Target, the ribonuclease VapC: MILADTSIWIDHFRVTNLAVVRAIRERTLVIHPYVIGELALGSLKSRDQTIARLSRFHHLPKVPHDDILKMIETLSLYGRGLGYVDVHLLASCIATANCKLLTRDRRLRETAEQLGIAV

Starting antibody Fv, numbered sequentially along each chain: VH: QVQLVQSGAEVKKPGASVKVSCRASGYNIIFYGMSWVRQAPGQGLEWMGWILNLIRFTDYSQKLQGRVTMTTDTSTNTVYMELRTLQSDDTAVYYCARLKKPITSPDGDYGLDVWGQGTTVTVSS VL: DVVMTQSPLSLPVTLGQPASISCRSSQSLVLSDGDTMLNWFQQGPGQSPRRLIYKASNRASGVPDRFSGSGSGTDFTLKISRVEAEDVGVYYCMQSYQYPFTFGGGTKVEIK

The predicted pose of the binder on its target:
């Protein structure tokens, strides 16, 4: 399964992202609820239709906030330029069988590589 | 040596609860998952759920949702499985099994590689 | 959920002869990197399961080379090239492609 972060979706909306298209065609693309939330803060064309289409992808489970804080301390994720949502994506990938994270953010990709979950 | 040692056999009445322990030695449970699998007499293996100890994430089988709880105690390197509201068809051998994750499995082996000895739970009226 | 179907349910075997067990999944178990997430376990009489095969064809540590796994996609086979007395028990396939991990119904191997 492939989880695309917000940066990948923003690029895909501007210019078709071939990795996203491939994952859709192979039926391996999943979405995180917080990625939908971040995209919903932007200016979306055909807003209701776009959110509805995103919501039809398989959703990864959310990890509780206190467990995210524990993960940050245990793995020393602080001070790396990661956002809070980034850590949620990492955690939800780890909690999902055979899930990889696709991102354009260098810092998030490097952390995902260290965890063995980068695309 | 990596080992999983489970608590002893239990005899329970319908409506009671059982809590089975699974103590790990030879590795740190924080970096692995733990699955629980049960086997009724003469039956096959049934996956009950798992816990990812790093983030305390749990995922339970739909059949058992609401009746099962899995917890960890990292200070004793132990995972617990509690099954509530026991019925006679919960009579089974309960196994813990270590779940490998990508960070602990560079060769892509993400399966149930080490099993406990099993805990017999008998539910009789 | 991914449904795993094994055949046969019971397999009487002769010592020293080959044996073959089939497993089918309700969907492909192949990851985008090409790995096939199928496992085989053996459970001897009164014993815990032990893992024989992971990723369809890789033998787990300490498993004799008379055991081999093959298959890709949805159809899988466990073979024992020369059955020994210690090979009796119930064999299970399990998919590790997605949660919940699901088992086949088992194949009981017994000496005739």
């Amino acid at each position: 399964m492939i989880l695309a972060d917000t940066s990948i979706w923003i690029d895909h909306f501007r210019v078709t992202n071939l990795a996203v298209v491939r994952a859709i065609r192979e039926r391996t693309l999943v979405i995180h609820p917080y990625v939908i939330g971040e995209l919903a803060l932007g200016s979306l064309k055909s807003r209701d239709q776009t959110i509805a289409r995103l919501s039809r992808f398989h959703h990864l489970p959310k990890v509780p906030h206190d467990d995210i804080l524990k993960m940050i301390e245990t793995l020393s994720l602080y001070g790396r330029g990661l956002g809070y949502v980034d850590v949620h994506l990492l955690a939800s990938c780890i909690a999902t069988a055979n899930c990889k994270l696709l991102t354009r953010d260098r810092r998030l990709r490097e952390t995902a590589e260290q965890l063995g979950i980068a695309v | 040596q990596v080992q999983l040692v489970q608590s002893g056999a239990e005899v329970k009445k319908p409506g009671a609860s059982v809590k089975v322990s699974c103590r790990a030695s030879g590795y740190n449970i924080i970096f692995y998952g733990m699955s629980w699998v049960r086997q009724a007499p003469g039956q096959g293996l049934e996956w009950m759920g798992w816990i990812l100890n790093l983030i305390r994430f749990t995922d339970y089988s739909q059949k058992l949702q609401g009746r099962v709880t899995m917890t960890t105690d990292t200070s004793t390197n132990t995972v617990y499985m509690e099954l509530r509201t026991l019925q006679s068809d919960d009579t089974a051998v309960y196994y813990c099994a270590r779940l490998k994750k990508p960070i602990t499995s560079p060769d892509g082996d993400y399966g149930l590689d080490v099993w406990g000895q099993g805990t017999t739970v008998t539910v009789s009226s | 959920d991914v449904v795993m179907t094994q055949s046969p349910l019971s397999l009487p075997v002769t010592l020293g002869q080959p044996a073959s067990i089939s497993c089918r999944s309700s969907q492909s178990l192949v990851l985008s990197d090409g790995d096939t997430m199928l496992n085989w376990f053996q459970q001897g009489p009164g014993q815990s399961p032990r893992r024989l095969i992971y990723k369809a064809s890789n033998r787990a540590s300490g498993v004799p080379d008379r055991f081999s796994g093959s298959g890709s996609g949805t159809d899988f086979t466990l073979k024992i090239s020369r059955v020994e007395a210690e090979d009796v028990g119930v064999y299970y396939c399990m998919q590790s492609y997605q949660y919940p991990f699901t088992f086949g119904g088992g194949t009981k191997v017994e000496i005739k």

All structures and binding outcomes described here were predicted by computation, and none was measured.

## Round 1

The starting design served as the first template. The swap was light Met37→Tyr in CDR-L1, where methionine packed against target Asn98. Predicted binding fell relative to the template, which was retained. Tyrosine still met Asn98, and heavy Lys101 gained a hydrogen bond to the backbone of target Thr96. The contacts did not explain the loss, although a rigid ring may fit less easily than flexible methionine.

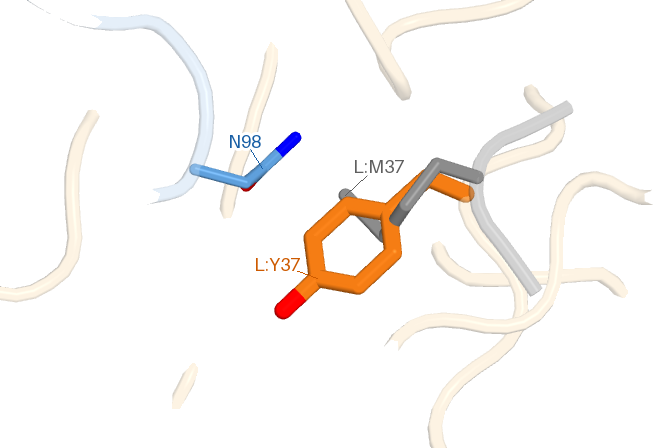
Light Met37→Tyr beside target Asn98, with the old side chain gray, the new one orange and the target blue. Throughout, dashed lines are the polar contacts of just the one model drawn; the description keeps to bonds found in a majority of the models.

## Round 2

Heavy Ile30→Pro (CDR-H1) was paired with heavy Thr104→Ser (CDR-H3). Ile30 grazed target Lys70 and Thr74, while Thr104 had no stable contact. Introducing the pair kept predicted affinity about level, and the template stood. Neither new residue engaged the target, suggesting that the originals contributed little. Elsewhere, heavy Tyr110 reached target Asn98 and heavy Leu52 left target Ile94.

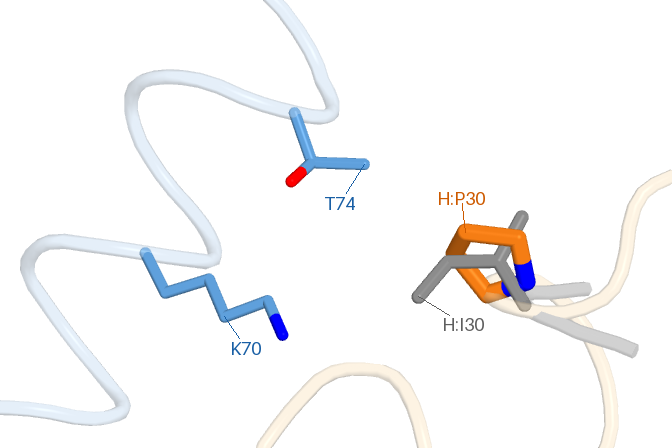
Heavy Ile30→Pro with target Lys70 and Thr74.

## Round 3

The swaps were heavy Arg56→Phe (CDR-H2) and light Tyr97→Arg (CDR-L3). Arg56 formed a salt bridge with target Asp67 and lay against the like-charged target Lys70; Tyr97 made a backbone hydrogen bond to target Asn98. The variant was expected to bind less tightly and was dropped. Phe56 kept only the Lys70 packing, while Arg97 preserved the backbone bond. Losing the salt bridge may have outweighed any relief of repulsion, but neither swap was tested alone.

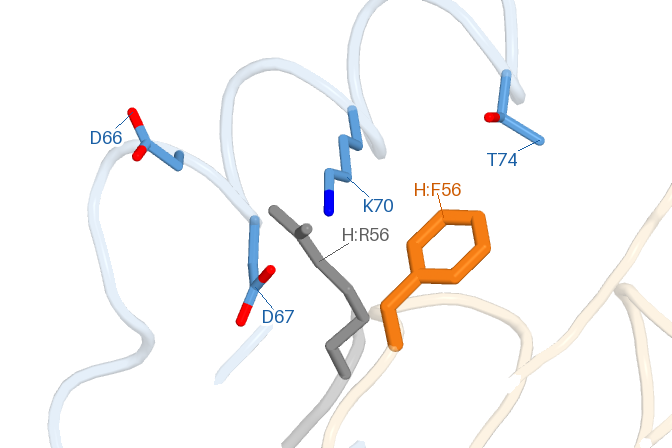
Heavy Arg56→Phe with target Asp66, Asp67, Lys70 and Thr74.

## Round 4

Heavy Phe57→Tyr (CDR-H2) accompanied light Ser32→Gly (CDR-L1). Phe57 rested on target Pro61 and Ala95, and Ser32 brushed target Ile2 and Glu26. Modelled binding was on a par with the template, which stayed. Tyr57 kept both contacts, Gly32 had none, and heavy Ile30 settled against target Thr74. The retained aromatic ring probably preserved the packing.

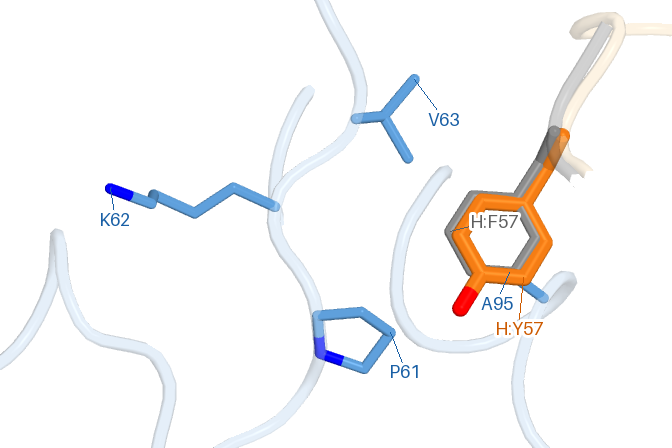
Heavy Phe57→Tyr with target Pro61, Lys62, Val63 and Ala95.

## Round 5

Heavy Asn53→Asp (CDR-H2) was combined with heavy Pro102→Asp (CDR-H3). Asn53 had no lasting contact, whereas Pro102 lay against target Gly116 and Ile117. Introducing both raised predicted affinity, and the variant became the template.

Asp53 formed a salt bridge and a backbone hydrogen bond with target Lys70, while Asp102 made no steady contact. Heavy Ile55, Ile103 and Tyr110 gained packing on target Ala95, Ile94 and Ala97, respectively, and heavy Leu52 and Lys101 lost their contacts with Ile94. The new charge pair was a plausible cause, though this round could not separate the swaps.

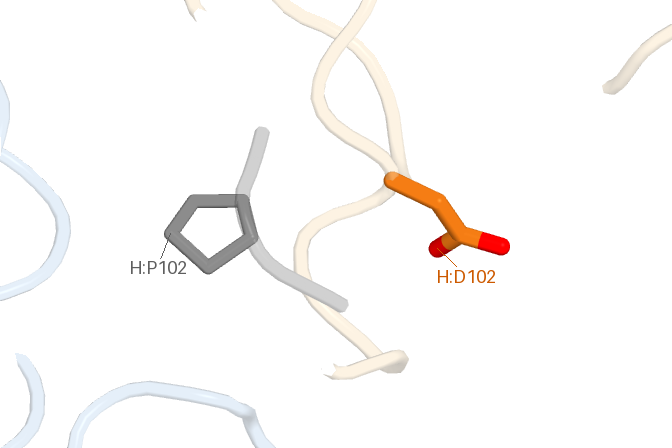
Heavy Pro102→Asp, with the old binder laid onto the new pose and no target residue near enough to draw.

## Round 6

Heavy Asp53→Leu replaced the residue paired with target Lys70. The variant was expected to bind less tightly, so aspartate was kept. Leu53 made no stable contact; heavy Leu54 gained target Met71, and heavy Ile55 lost target Ala95. Because leucine cannot pair with a charged amine, this single swap supported a real contribution from the salt bridge.

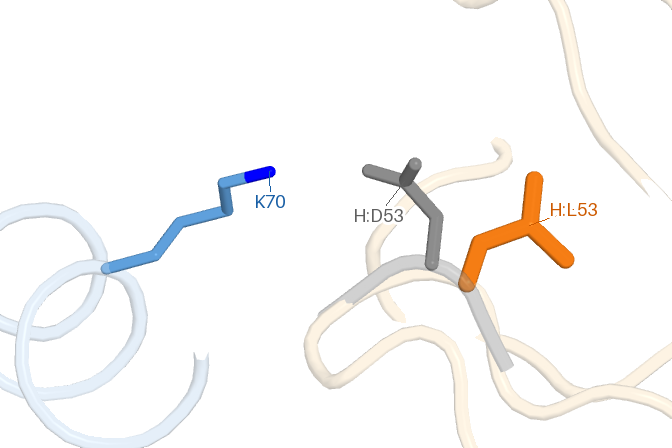
Heavy Asp53→Leu with target Lys70.

## Round 7

Light Tyr99→Leu and Phe101→Trp both lay in CDR-L3. Tyr99 covered target Thr96 and Ala97, and Phe101 also met Ala97. Predicted binding fell sharply, and the pair was discarded. Leu99 only skimmed target Ala95 and Thr96, Trp101 stayed on Ala97, and light Met37 lost target Asn98. Reduced coverage by leucine or crowding by tryptophan could have disturbed the fit against this target loop.

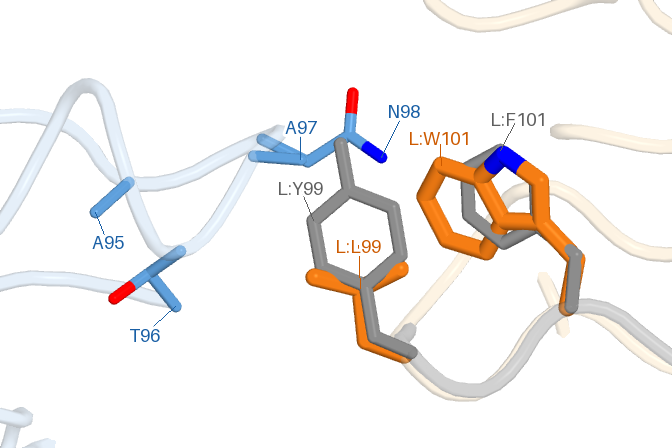
Light Tyr99→Leu and Phe101→Trp with target Ala95, Thr96, Ala97 and Asn98.

## Round 8

Heavy Asp107→Ser altered a CDR-H3 residue with no steady target contact. Introducing serine raised predicted affinity, and the swap entered the template. Ser107 likewise stayed clear of the target, and light Phe101 lost its packing on target Ala97. The contacts did not account for the gain; an indirect effect on charge or loop shape was possible.

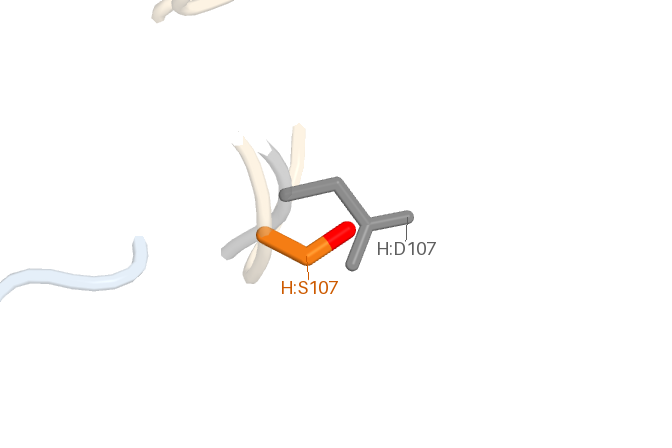
Heavy Asp107→Ser, with no target residue close enough to draw.

## Round 9

Heavy Asp53→Leu was repeated, now with heavy Thr104→Tyr. Asp53 paired with target Lys70, and Thr104 lightly touched target Leu75, Gln114 and Leu115. The variant was expected to bind far less tightly and was set aside. No reliable pose emerged, so new contacts could not be assigned. Leu53 had already been unfavorable alone, and a bulky Tyr104 may have compounded the loss.

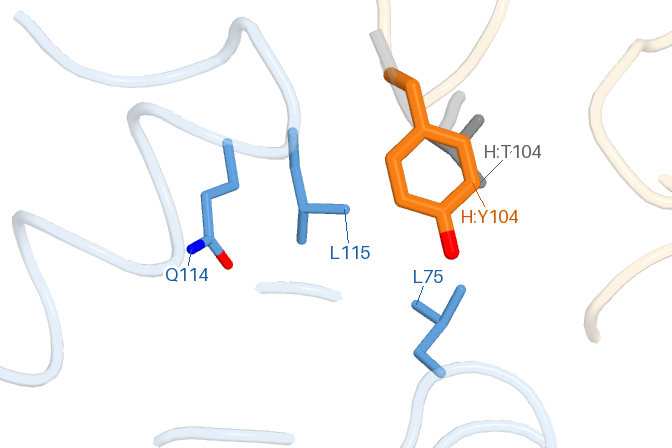
Heavy Thr104→Tyr with target Leu75, Gln114 and Leu115.

## Round 10

Heavy Leu54→Met changed a CDR-H2 residue seated on the helical target residues Thr74 and Leu75. Computed binding dropped steeply, and leucine was retained. Met54 touched the same two residues, so the contacts left the result unexplained. Branched leucine may fit this surface better than the longer, more mobile methionine.

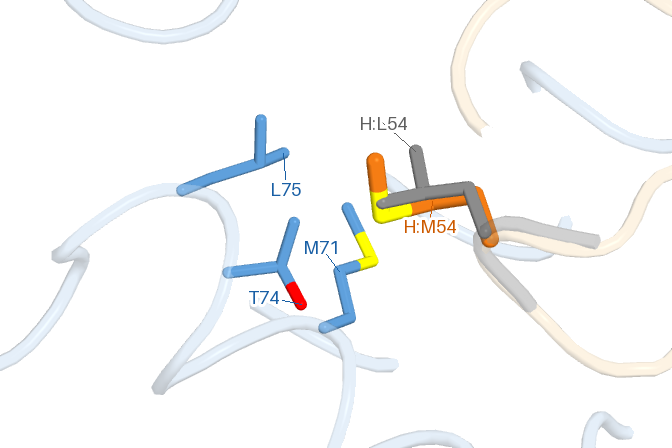
Heavy Leu54→Met with target Met71, Thr74 and Leu75.

## Round 11

Heavy Asp53→Gln was combined with heavy Ile103→Arg (CDR-H3). Asp53 held target Lys70, and Ile103 lay against target Ile94. Introducing the pair greatly lowered predicted affinity, leaving the template unchanged. The complex could not be modelled with confidence. Glutamine lacks the charge for a salt bridge, and arginine is a poor partner for a hydrophobic patch, so either could have contributed.

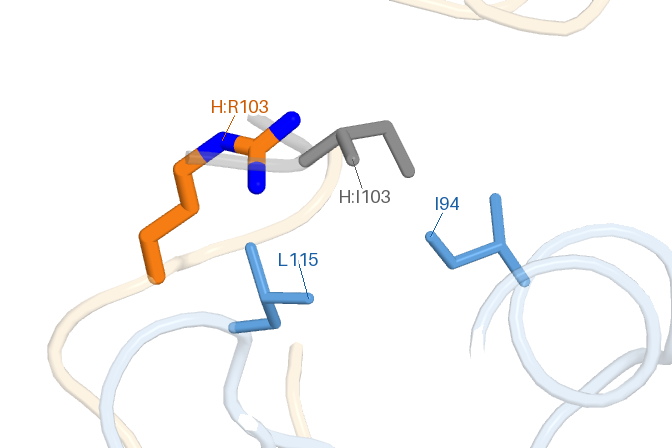
Heavy Ile103→Arg with target Ile94 and Leu115, the variant laid onto the earlier design's pose.

## Round 12

The swaps were heavy Phe57→Val and light Leu31→Phe (CDR-L1). Phe57 spanned target Pro61 and Ala95, and Leu31 met target Asn98. The variant was expected to bind much less tightly and was not kept. Val57 reached only Ala95, light Phe31 touched Asn98 and target Lys100, and heavy Ile55 gained target Ala91. Given the earlier tolerance of Tyr57, a ring may be needed to reach Pro61, although the light swap could also have been responsible.

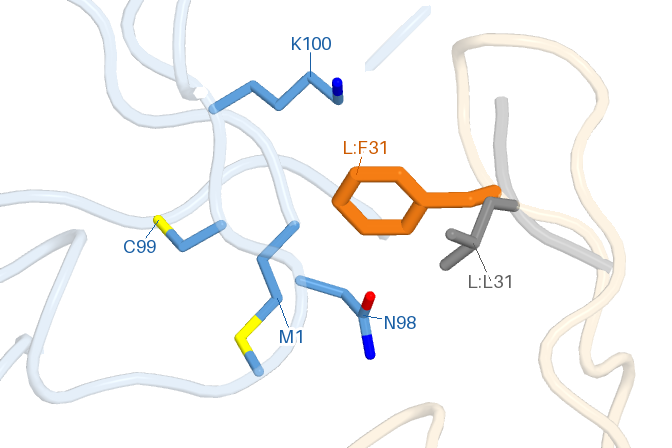
Light Leu31→Phe with target Met1, Asn98, Cys99 and Lys100.

## Round 13

Heavy Phe31→Met (CDR-H1) was paired with heavy Tyr110→Arg (CDR-H3). Phe31 rested on target Thr74, and Tyr110 on target Asn98. Predicted binding showed a large loss, and the template was retained. No dependable pose was obtained. Two packing rings had been removed at once, and Arg110 may have been repelled by nearby target Lys100, but the effects could not be separated.

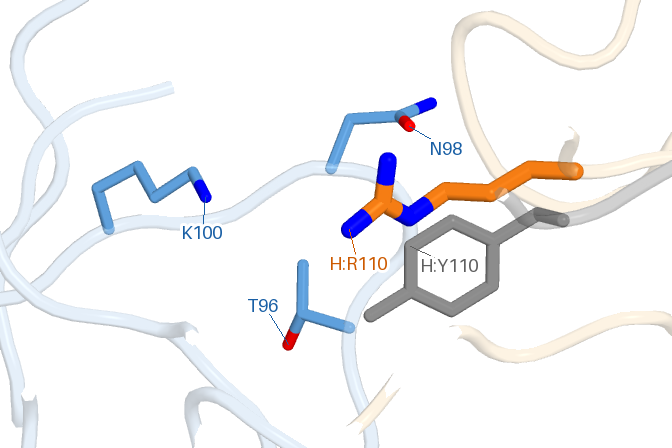
Heavy Tyr110→Arg with target Thr96, Asn98 and Lys100.

## Round 14

Heavy Leu99→Gln and Gly108→Asn changed two CDR-H3 residues without stable target contacts. Introducing them raised predicted affinity, and both joined the template. Asn108 packed against target Gly116 and hydrogen-bonded to its backbone, Gln99 remained out of contact, and light Phe101 regained target Ala97. An amide suits the exposed backbone of a glycine, which offered a likely explanation, though a contribution from Gln99 was not excluded.

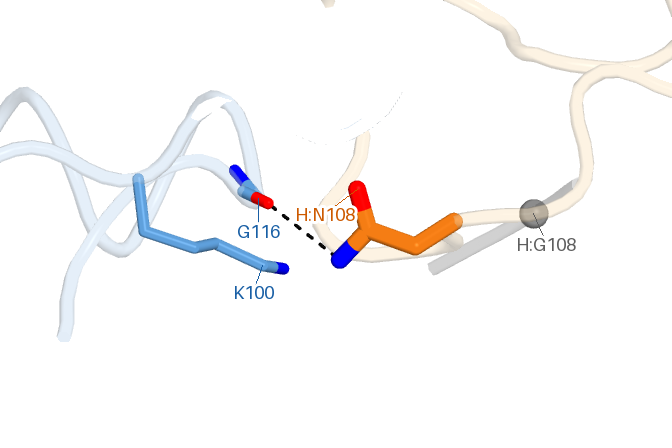
Heavy Gly108→Asn with target Lys100 and Gly116.

## Round 15

Light Asp35→Asn neutralized a CDR-L1 residue that had no steady target contact. The variant was expected to bind about as well as the template, which was kept. Asn35 also stayed off the target, suggesting that this charge mattered little.

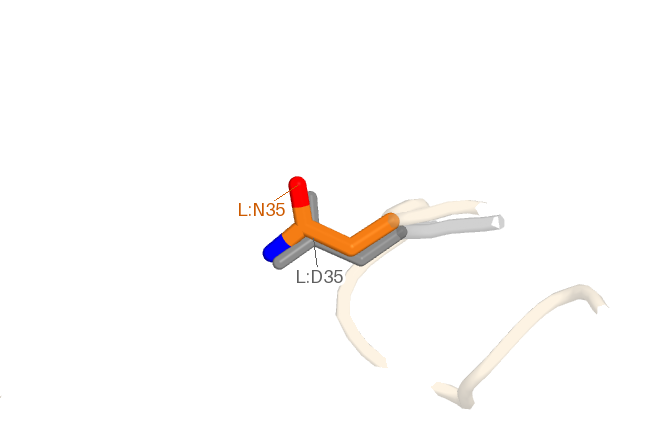
Light Asp35→Asn, with no target residue near enough to show.

## Round 16

Heavy Phe31→Leu accompanied heavy Ile55→Leu (CDR-H2). Phe31 covered target Thr74 and Leu75, while Ile55 sat among target Val63, Met71 and Ala95. Modelled binding declined, and neither swap was adopted. Leu31 only grazed Leu75; Leu55 kept Val63 and Met71 but exchanged Ala95 for target Ala91 and Ile94. Heavy Arg56 lost its packing on target Lys70. Loss of the ring would fit both this round and round 13, although Phe31 was never changed alone.

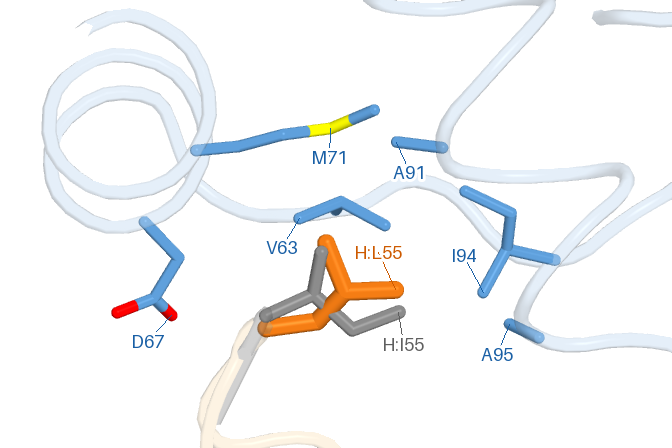
Heavy Ile55→Leu with target Val63, Asp67, Met71, Ala91, Ile94 and Ala95.

## Round 17

Heavy Lys100→Ala shortened a CDR-H3 residue with no lasting target contact. Introducing alanine left predicted affinity about the same, and the template stood. Ala100 made no steady contact either, so the lysine was probably dispensable.

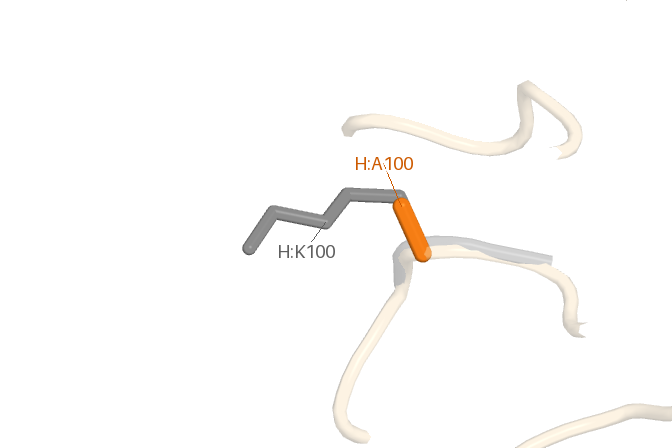
Heavy Lys100→Ala, with no target residue within drawing range.

## Final design and target preferences

The best design came from round 14 and carried heavy Asn53→Asp, Leu99→Gln, Pro102→Asp, Asp107→Ser and Gly108→Asn, with the light chain unchanged. It was predicted to bind far better than the start, through a confidently modelled interface.

Final sequence: VH: QVQLVQSGAEVKKPGASVKVSCRASGYNIIFYGMSWVRQAPGQGLEWMGWILDLIRFTDYSQKLQGRVTMTTDTSTNTVYMELRTLQSDDTAVYYCARQKKDITSPSNDYGLDVWGQGTTVTVSS VL: DVVMTQSPLSLPVTLGQPASISCRSSQSLVLSDGDTMLNWFQQGPGQSPRRLIYKASNRASGVPDRFSGSGSGTDFTLKISRVEAEDVGVYYCMQSYQYPFTFGGGTKVEIK

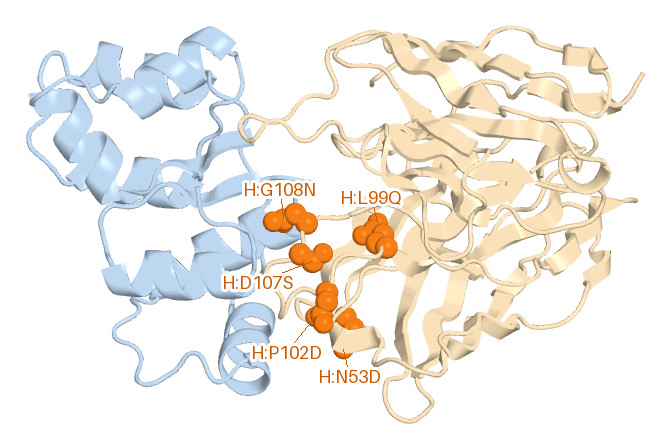
The final complex, with the target pale blue, the binder pale orange and side chains differing from the start as orange spheres.

The predictions favored an acidic heavy Asp53 opposite target Lys70, alongside closely fitted hydrophobic residues: heavy Leu54 and Phe31 on target Thr74 and Leu75, heavy Ile55 among target Val63, Met71 and Ala95, and heavy Ile103 on target Ile94. They also favored phenylalanine or tyrosine at heavy 57 over target Pro61, heavy Arg56 near target Asp67, and an amide at heavy 108 for the backbone of target Gly116. The target loop from Thr96 to Asn98 was held by light Leu31, Met37, Tyr99 and Phe101 and heavy Tyr110, with backbone hydrogen bonds from light Ser96 and Tyr97.

Single swaps argued against leucine at heavy 53, methionine at heavy 54 and tyrosine at light 37, and favored serine over aspartate at heavy 107. Less certainly, because the evidence came from paired swaps, the predictions disfavored replacing interface rings with non-aromatic side chains or putting arginine at the packing positions heavy 103 and 110.